Changing an antibody against a YolD-like protein, mutant by mutant

The starting design was an antibody Fv that sat across two patches of a YolD-like protein from Secundilactobacillus. Its heavy chain (HC) lay mainly against a set of strands and a connecting loop, while its light chain (LC) rested on a helix.

Target sequence: MKNMLENAELTAIEAYQNNQVIEVDYQENAVTAKLTGLVNFVSDHDYFYLTRHGKVTQIHFQDVLNIDILHKKWWQLQLQTV

Starting design: VH: QVQLQQSGAELVKPGASVKISCKASGVTDTSYFRNWVKQRPGKGLEWIGQITIGFDFKNYNGKFKGKATLTADKSSSTAYMQLSSLSSEDSAVYFCARVDEEGPAWVWTYWGQGTSVTVSS VL: DIQMTQTTSSLSASLGDRVTISCRASQDISNVLNWYQQKPDGTVKLLIYYTNNLQSGVPSRFSGSGSGTDYSLTISNLEQEDIATYFCQQQYSSRATFGGGTKLEIK

Here is the predicted structure of the unmutated complex.
Amino acid sequence: MKNMLENAELTAIEAYQNNQVIEVDYQENAVTAKLTGLVNFVSDHDYFYLTRHGKVTQIHFQDVLNIDILHKKWWQLQLQTV
Amino acid sequence: QVQLQQSGAELVKPGASVKISCKASGVTDTSYFRNWVKQRPGKGLEWIGQITIGFDFKNYNGKFKGKATLTADKSSSTAYMQLSSLSSEDSAVYFCARVDEEGPAWVWTYWGQGTSVTVSS
Amino acid sequence: DIQMTQTTSSLSASLGDRVTISCRASQDISNVLNWYQQKPDGTVKLLIYYTNNLQSGVPSRFSGSGSGTDYSLTISNLEQEDIATYFCQQQYSSRATFGGGTKLEIK
């Protein structure tokens, strides 16, 4: 939806600029996935990169189902499995 | 099991450039960063930057912007680091390192053997 | 950046000794502290992660402790193969930093 796409982009940009942890629910190959991580890059209107445990995931804004900025520090993600 | 094989030692003149490589075997997921680290004699280790070969996505330590350029070749699972405008301060051993996908996924379990770069007038 | 300090740059001990190597962070790093061993041939391996967890295959004579800003690696019953340089690393921040290393020699 257009409002969700705009919200996802604005949230990703805010998290990137402020080095904040996010949680994203997104569509990945016909299944729903959930991931927490740091935003490392935001493209113009298309996708962002999310980094967790040394792995990069590309997430397209059109595939975002939900996105939230969390009150967690990057190192707290280091201690979580999955 | 992941293994990282780095290119051989380099002896180079001041002002030149050098390109060193880090080839992985046993890697199933190309989305993981390969980290580059510098070790000067009597100094600790410094993180230079990281690159994924799957996305050609890279991050640098600001101290090394303009000095180091990271590239990758996905088909060979090889990461490259080019060092430019070499000076004696660039004489060091350079390591690549990577997390273990199946272990504690945030610690650098796999290290290359190191590549010695010597800048000699 | 978080500075990691290993004030002892080299240490000499006898076979069978108990040795403690110290590492100090410039701020609280909440136990997000790892130890690496670098053998004389230059090869590096992970010994301990998150202060006190032994990596698979590491002998139990290695142990880690600490909290806040102060951390230690202890090697009990020192063996010839323990000749190496030992580095601490913090990963509390996204930019990992390392101590200067402590070179262990056996008399």

Numbering runs sequentially along each chain. Antibody residues are marked HC or LC, and unmarked residues belong to the target. All structures, gains, losses and neutral effects here are computational estimates, not measurements.

HC Asp29 formed a salt bridge with Lys55, while HC Ser31 and HC Phe33 made backbone-to-backbone hydrogen bonds with Val56 and Gly54. HC Phe55 and HC Phe57 covered Tyr49 and Val56. The third HC loop reached His53 and Gln78, and the LC met Trp74, Trp75, Gln78 and Leu79. This was the first working design, and each mutant was built from and compared with the working design of its time.

The first mutant changed LC Tyr50, which rested against Leu79 on the helix, to Phe. This was expected to make little difference, and it was not kept. The ring still met Leu79 and also touched Gln78, suggesting that the hydroxyl was dispensable at this stage.

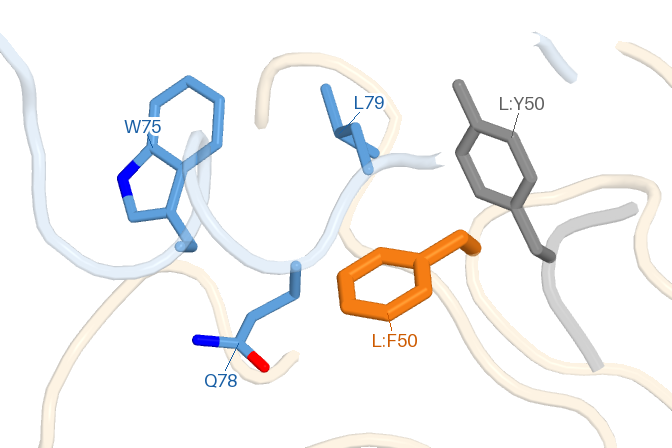
LC Tyr50 to Phe, with the old side chain gray, the new one orange, and target Trp75, Gln78 and Leu79 blue. Here and below, any dashes link polar atoms that lie close in one sampled model; the discussion ignores those that don't recur across predictions.

Next came LC Ser93 to Met, at a third-loop position that only grazed Trp74. The predicted effect was neutral, so serine stayed. Methionine also just brushed Trp74, its extra length apparently finding little use.

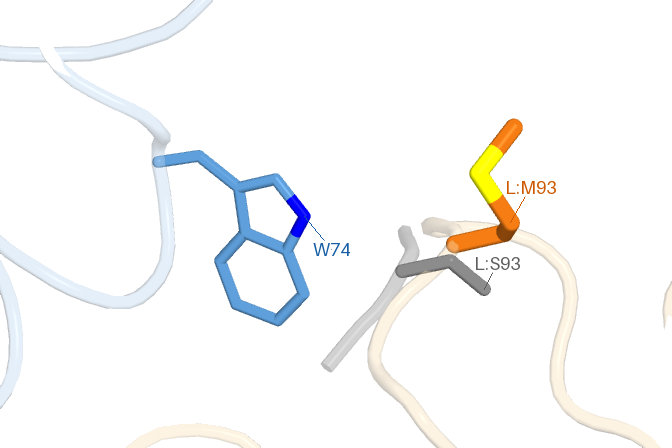
LC Ser93 to Met beside target Trp74.

HC Asp29 to Lys altered the first-loop residue that paired with Lys55. The change was expected to hurt badly and was dropped. The mutant could not be placed reliably on the target, plausibly because an attraction between opposite charges had become a repulsion.

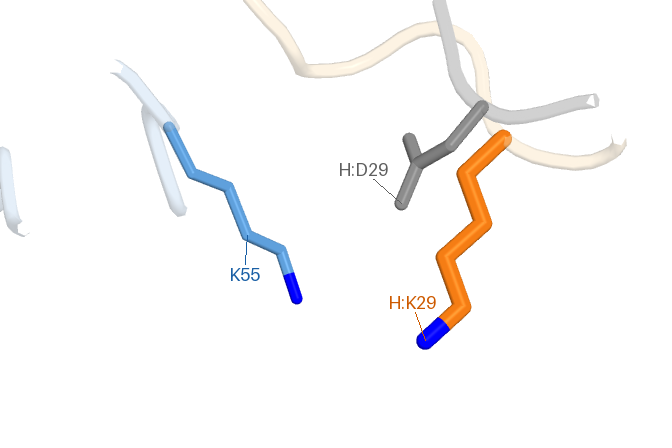
HC Asp29 to Lys beside target Lys55.

In the second HC loop, HC Thr52, which leaned on Val56, was changed to Tyr. Severe harm was expected, and threonine remained. No dependable binding arrangement emerged. The likely reason was crowding, since a large ring had replaced a compact side chain already touching the strand.

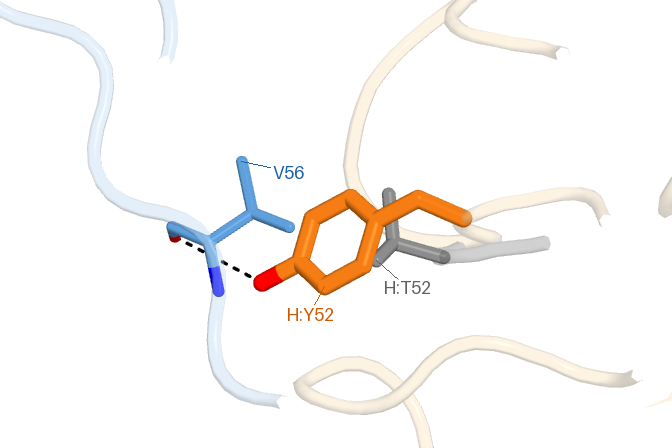
HC Thr52 to Tyr beside target Val56.

A double mutant combined HC Trp106 to Asn with LC Tyr92 to Phe. The tryptophan had lain against Gln78 and hydrogen-bonded to its backbone, while the tyrosine had touched Trp75 and bonded to Trp74 through its own backbone. The pair was expected neither to help nor to hurt, and was set aside. Asparagine still hydrogen-bonded to Gln78, and phenylalanine kept Trp75 but lost the Trp74 bond. Enough of the helix contact seemed to survive.

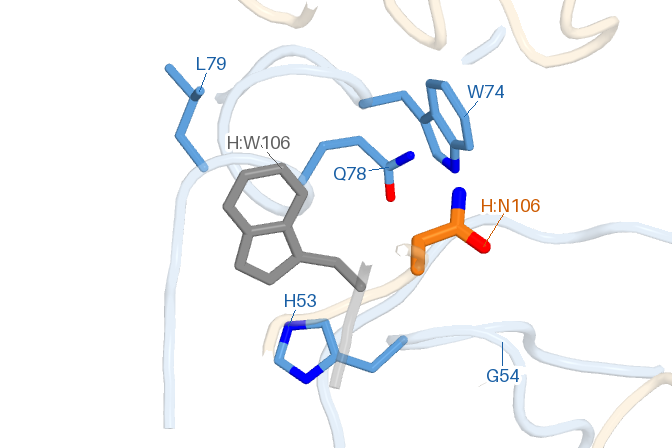
HC Trp106 to Asn, with target His53, Gly54, Trp74, Gln78 and Leu79.

Four changes then came together: HC Tyr32 to His, HC Phe55 to Arg, LC Tyr92 to Ile and LC Ser93 to Asp. HC Tyr32 had covered Gly54 and Lys55, HC Phe55 had met Tyr49, Val56 and Gln58, and the LC pair had faced the helix tryptophans. The set was expected to hurt greatly and was discarded. Its placement was uncertain. Replacing three contacting aromatic residues probably cost packing, though no single change could be blamed.

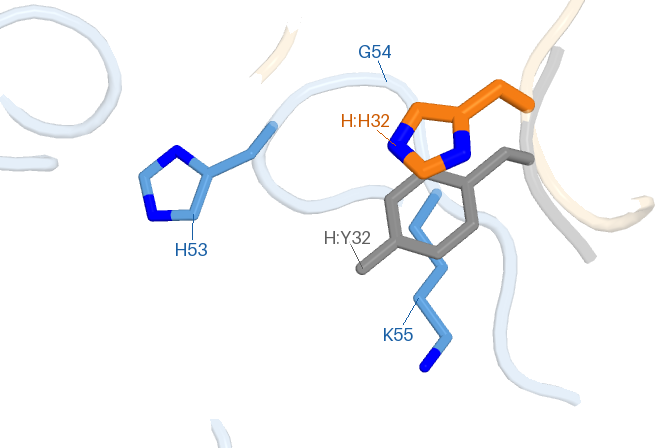
HC Tyr32 to His, with target His53, Gly54 and Lys55.

HC Trp106 to Ala cut the ring lying against Gln78 down to a methyl group. This was expected to help, and it entered the working design. Alanine touched both His53 and Gln78 and made a backbone-to-backbone hydrogen bond with the latter. HC Tyr32, HC Val99 and HC Asp100 also gained contact with His53. Removing bulk may have let the antibody settle around that target loop, which the mid-sized asparagine had apparently not allowed.

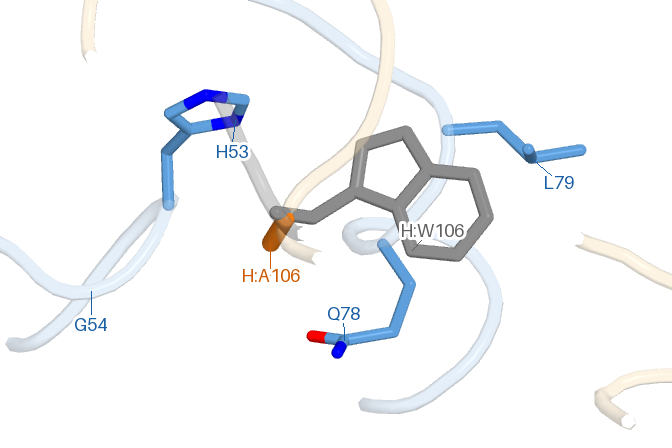
HC Trp106 to Ala, with target His53, Gly54, Gln78 and Leu79.

HC Ser31, which touched Lys55 and bonded to the backbone of Val56, was changed to Arg. No real shift was expected, and the change was left out. Arginine put a positive charge near Lys55 but preserved the backbone bond, which may have mattered more than the side chain.

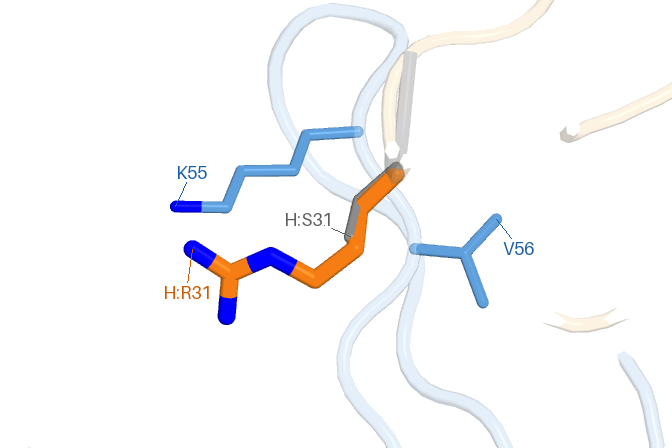
HC Ser31 to Arg beside target Lys55 and Val56.

HC Thr52 to His returned to the threonine resting on Val56. It was expected to hurt a great deal and went no further. As with tyrosine, no trustworthy arrangement was found, strengthening the inference that a ring did not fit here.

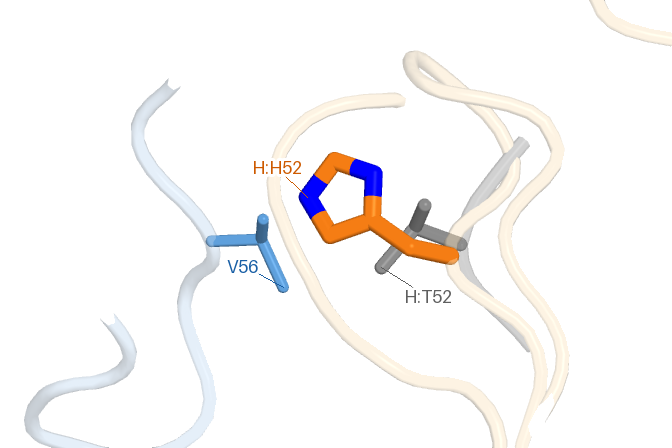
HC Thr52 to His, laid onto the earlier design's pose, beside target Val56.

LC Ser94, a neighbor of Trp74, was then changed to Phe. The expected outcome was about even, so the working design stood. The ring touched Trp74 and reached Asn40, but the added contact brought no evident benefit.

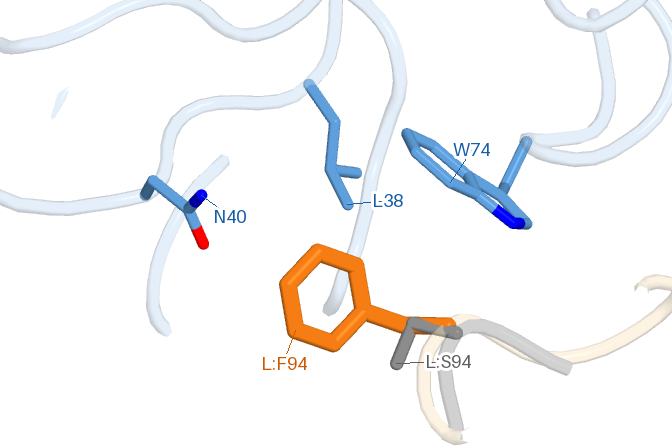
LC Ser94 to Phe, with target Leu38, Asn40 and Trp74.

Another mutant carried HC Ser31 to Thr, HC Asn59 to Leu, HC Val99 to Ile and LC Ser93 to Asp. HC Ser31 had met Lys55 and Val56, HC Val99 had touched His53 and Gly54, and the other two had skimmed Asn40 and Trp74, respectively. Together they were expected to change little, and none was kept. Threonine hydrogen-bonded to Lys55, leucine pressed against Asn40, isoleucine retained only His53, and aspartate stayed marginal. Losses around His53 may have offset the gains.

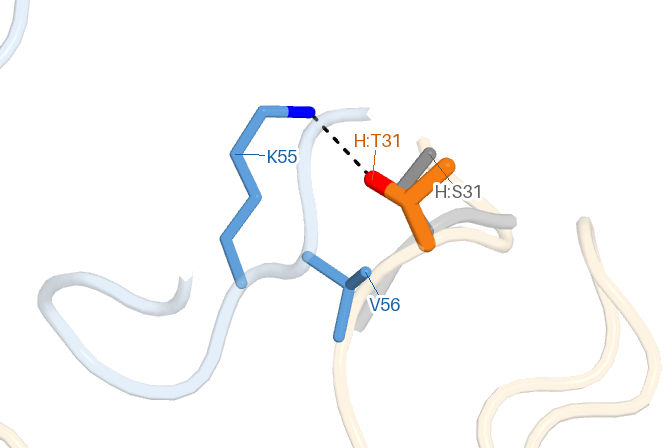
HC Ser31 to Thr beside target Lys55 and Val56.

HC Val99 to Pro changed just that third-loop contact with His53 and Gly54. It was expected to hurt, and valine stayed. Proline scarcely reached either residue, HC Tyr32 and HC Asp100 lost His53, and HC Ala105 lost Leu79. Its constrained backbone may have suited this version of the loop poorly.

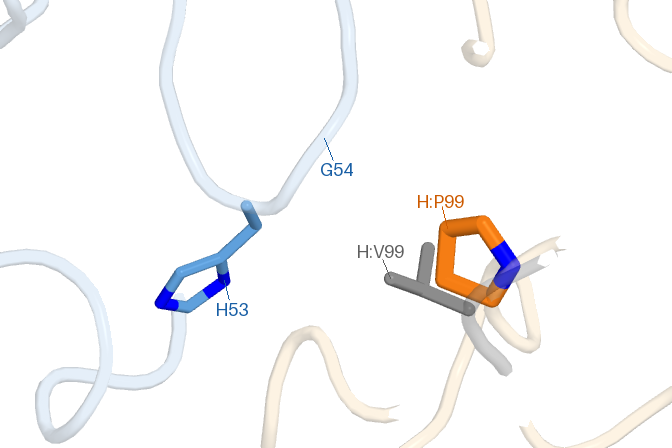
HC Val99 to Pro beside target His53 and Gly54.

In the first LC loop, LC Ser30 to His replaced a small residue lying against Trp75. The change was expected to help and joined the working design. Histidine stayed on Trp75, perhaps offering the indole a broader surface. LC Val32 gained Leu79, and His53 exchanged its contacts with HC Tyr32, HC Val99 and HC Asp100 for hydrogen bonds to the backbones of HC Gly103 and HC Ala105, so the benefit may not have been purely local.

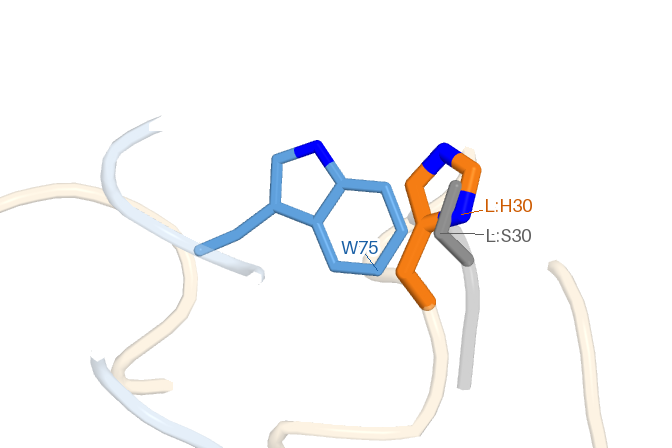
LC Ser30 to His beside target Trp75.

HC Lys58 to Ala was paired with HC Pro104 to Lys. The original lysine had no lasting target contact, whereas the proline touched Thr81 and shared a backbone hydrogen bond with Val82. The pair was expected to help, and both were carried forward. Alanine remained out of contact, and the new lysine only brushed His53, Gln78 and Gln80. LC Val32 picked up Trp75 and LC Ser94 picked up Trp74, while HC Ala105 lost its His53 bond. These contacts did not clearly explain the gain.

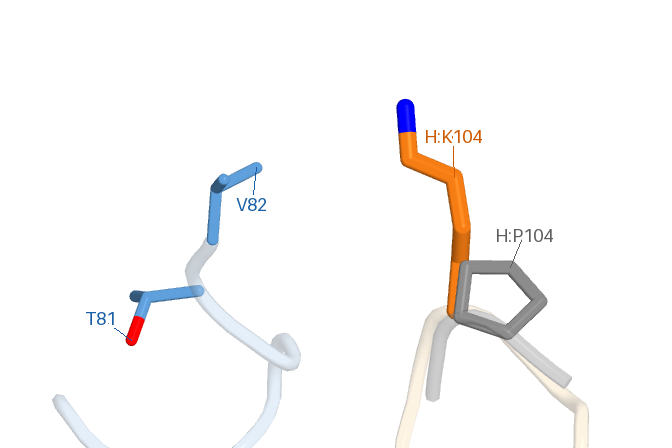
HC Pro104 to Lys beside target Thr81 and Val82.

HC Thr52 to Ala, HC Gly54 to Glu, HC Val99 to Pro and HC Ala105 to Ser came as a group. The threonine had touched Val56 and the valine His53, the alanine had grazed His53 and Gln78, and the glycine had no stable partner. This mutant was expected to help and became the working design. HC Ala52 kept Val56, the HC Ser105 backbone bonded to His53, and HC Ser31 gained a hydrogen bond to Lys55. HC Glu54 found no steady partner, HC Pro99 made only faint contact, and the two LC contacts just gained were lost. Proline had been unfavorable alone, so its new surroundings may have accommodated or outweighed it, but no one change could be credited.

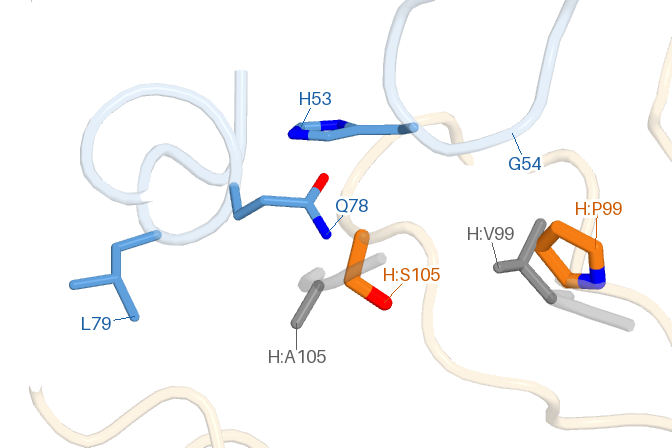
HC Val99 to Pro and HC Ala105 to Ser, with target His53, Gly54, Gln78 and Leu79.

That mutant was the best overall, predicted to be far better than the start, with a confidently modelled interface. It carried HC Ala52, HC Glu54, HC Ala58, HC Pro99, HC Lys104, HC Ser105, HC Ala106 and LC His30.

Final design: VH: QVQLQQSGAELVKPGASVKISCKASGVTDTSYFRNWVKQRPGKGLEWIGQIAIEFDFANYNGKFKGKATLTADKSSSTAYMQLSSLSSEDSAVYFCARPDEEGKSAVWTYWGQGTSVTVSS VL: DIQMTQTTSSLSASLGDRVTISCRASQDIHNVLNWYQQKPDGTVKLLIYYTNNLQSGVPSRFSGSGSGTDYSLTISNLEQEDIATYFCQQQYSSRATFGGGTKLEIK

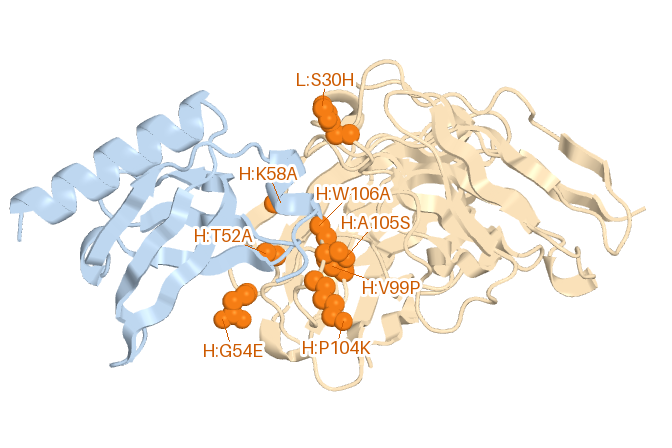
The final complex, with the target pale blue, the antibody pale orange, and side chains that differ from the start as orange spheres.

On the target's strands and loop, the predictions favored an acidic residue at HC 29 facing Lys55, backbone hydrogen bonds from HC 31 and HC 33, and aromatic side chains at HC 32, HC 33, HC 55 and HC 57 over Gly54, Val56 and Tyr49, although those rings were never changed singly. They favored small residues at HC 52 and HC 106, with the third HC loop offering its backbone to His53. On the helix, they favored histidine at LC 30 against Trp75, and accepted either Tyr or Phe at LC 50 and LC 92. Extra bulk at LC 93 or LC 94 earned nothing. The changes they argued against were a positive charge at HC 29, a ring at HC 52, proline on its own at HC 99, and replacing several interface aromatics at once.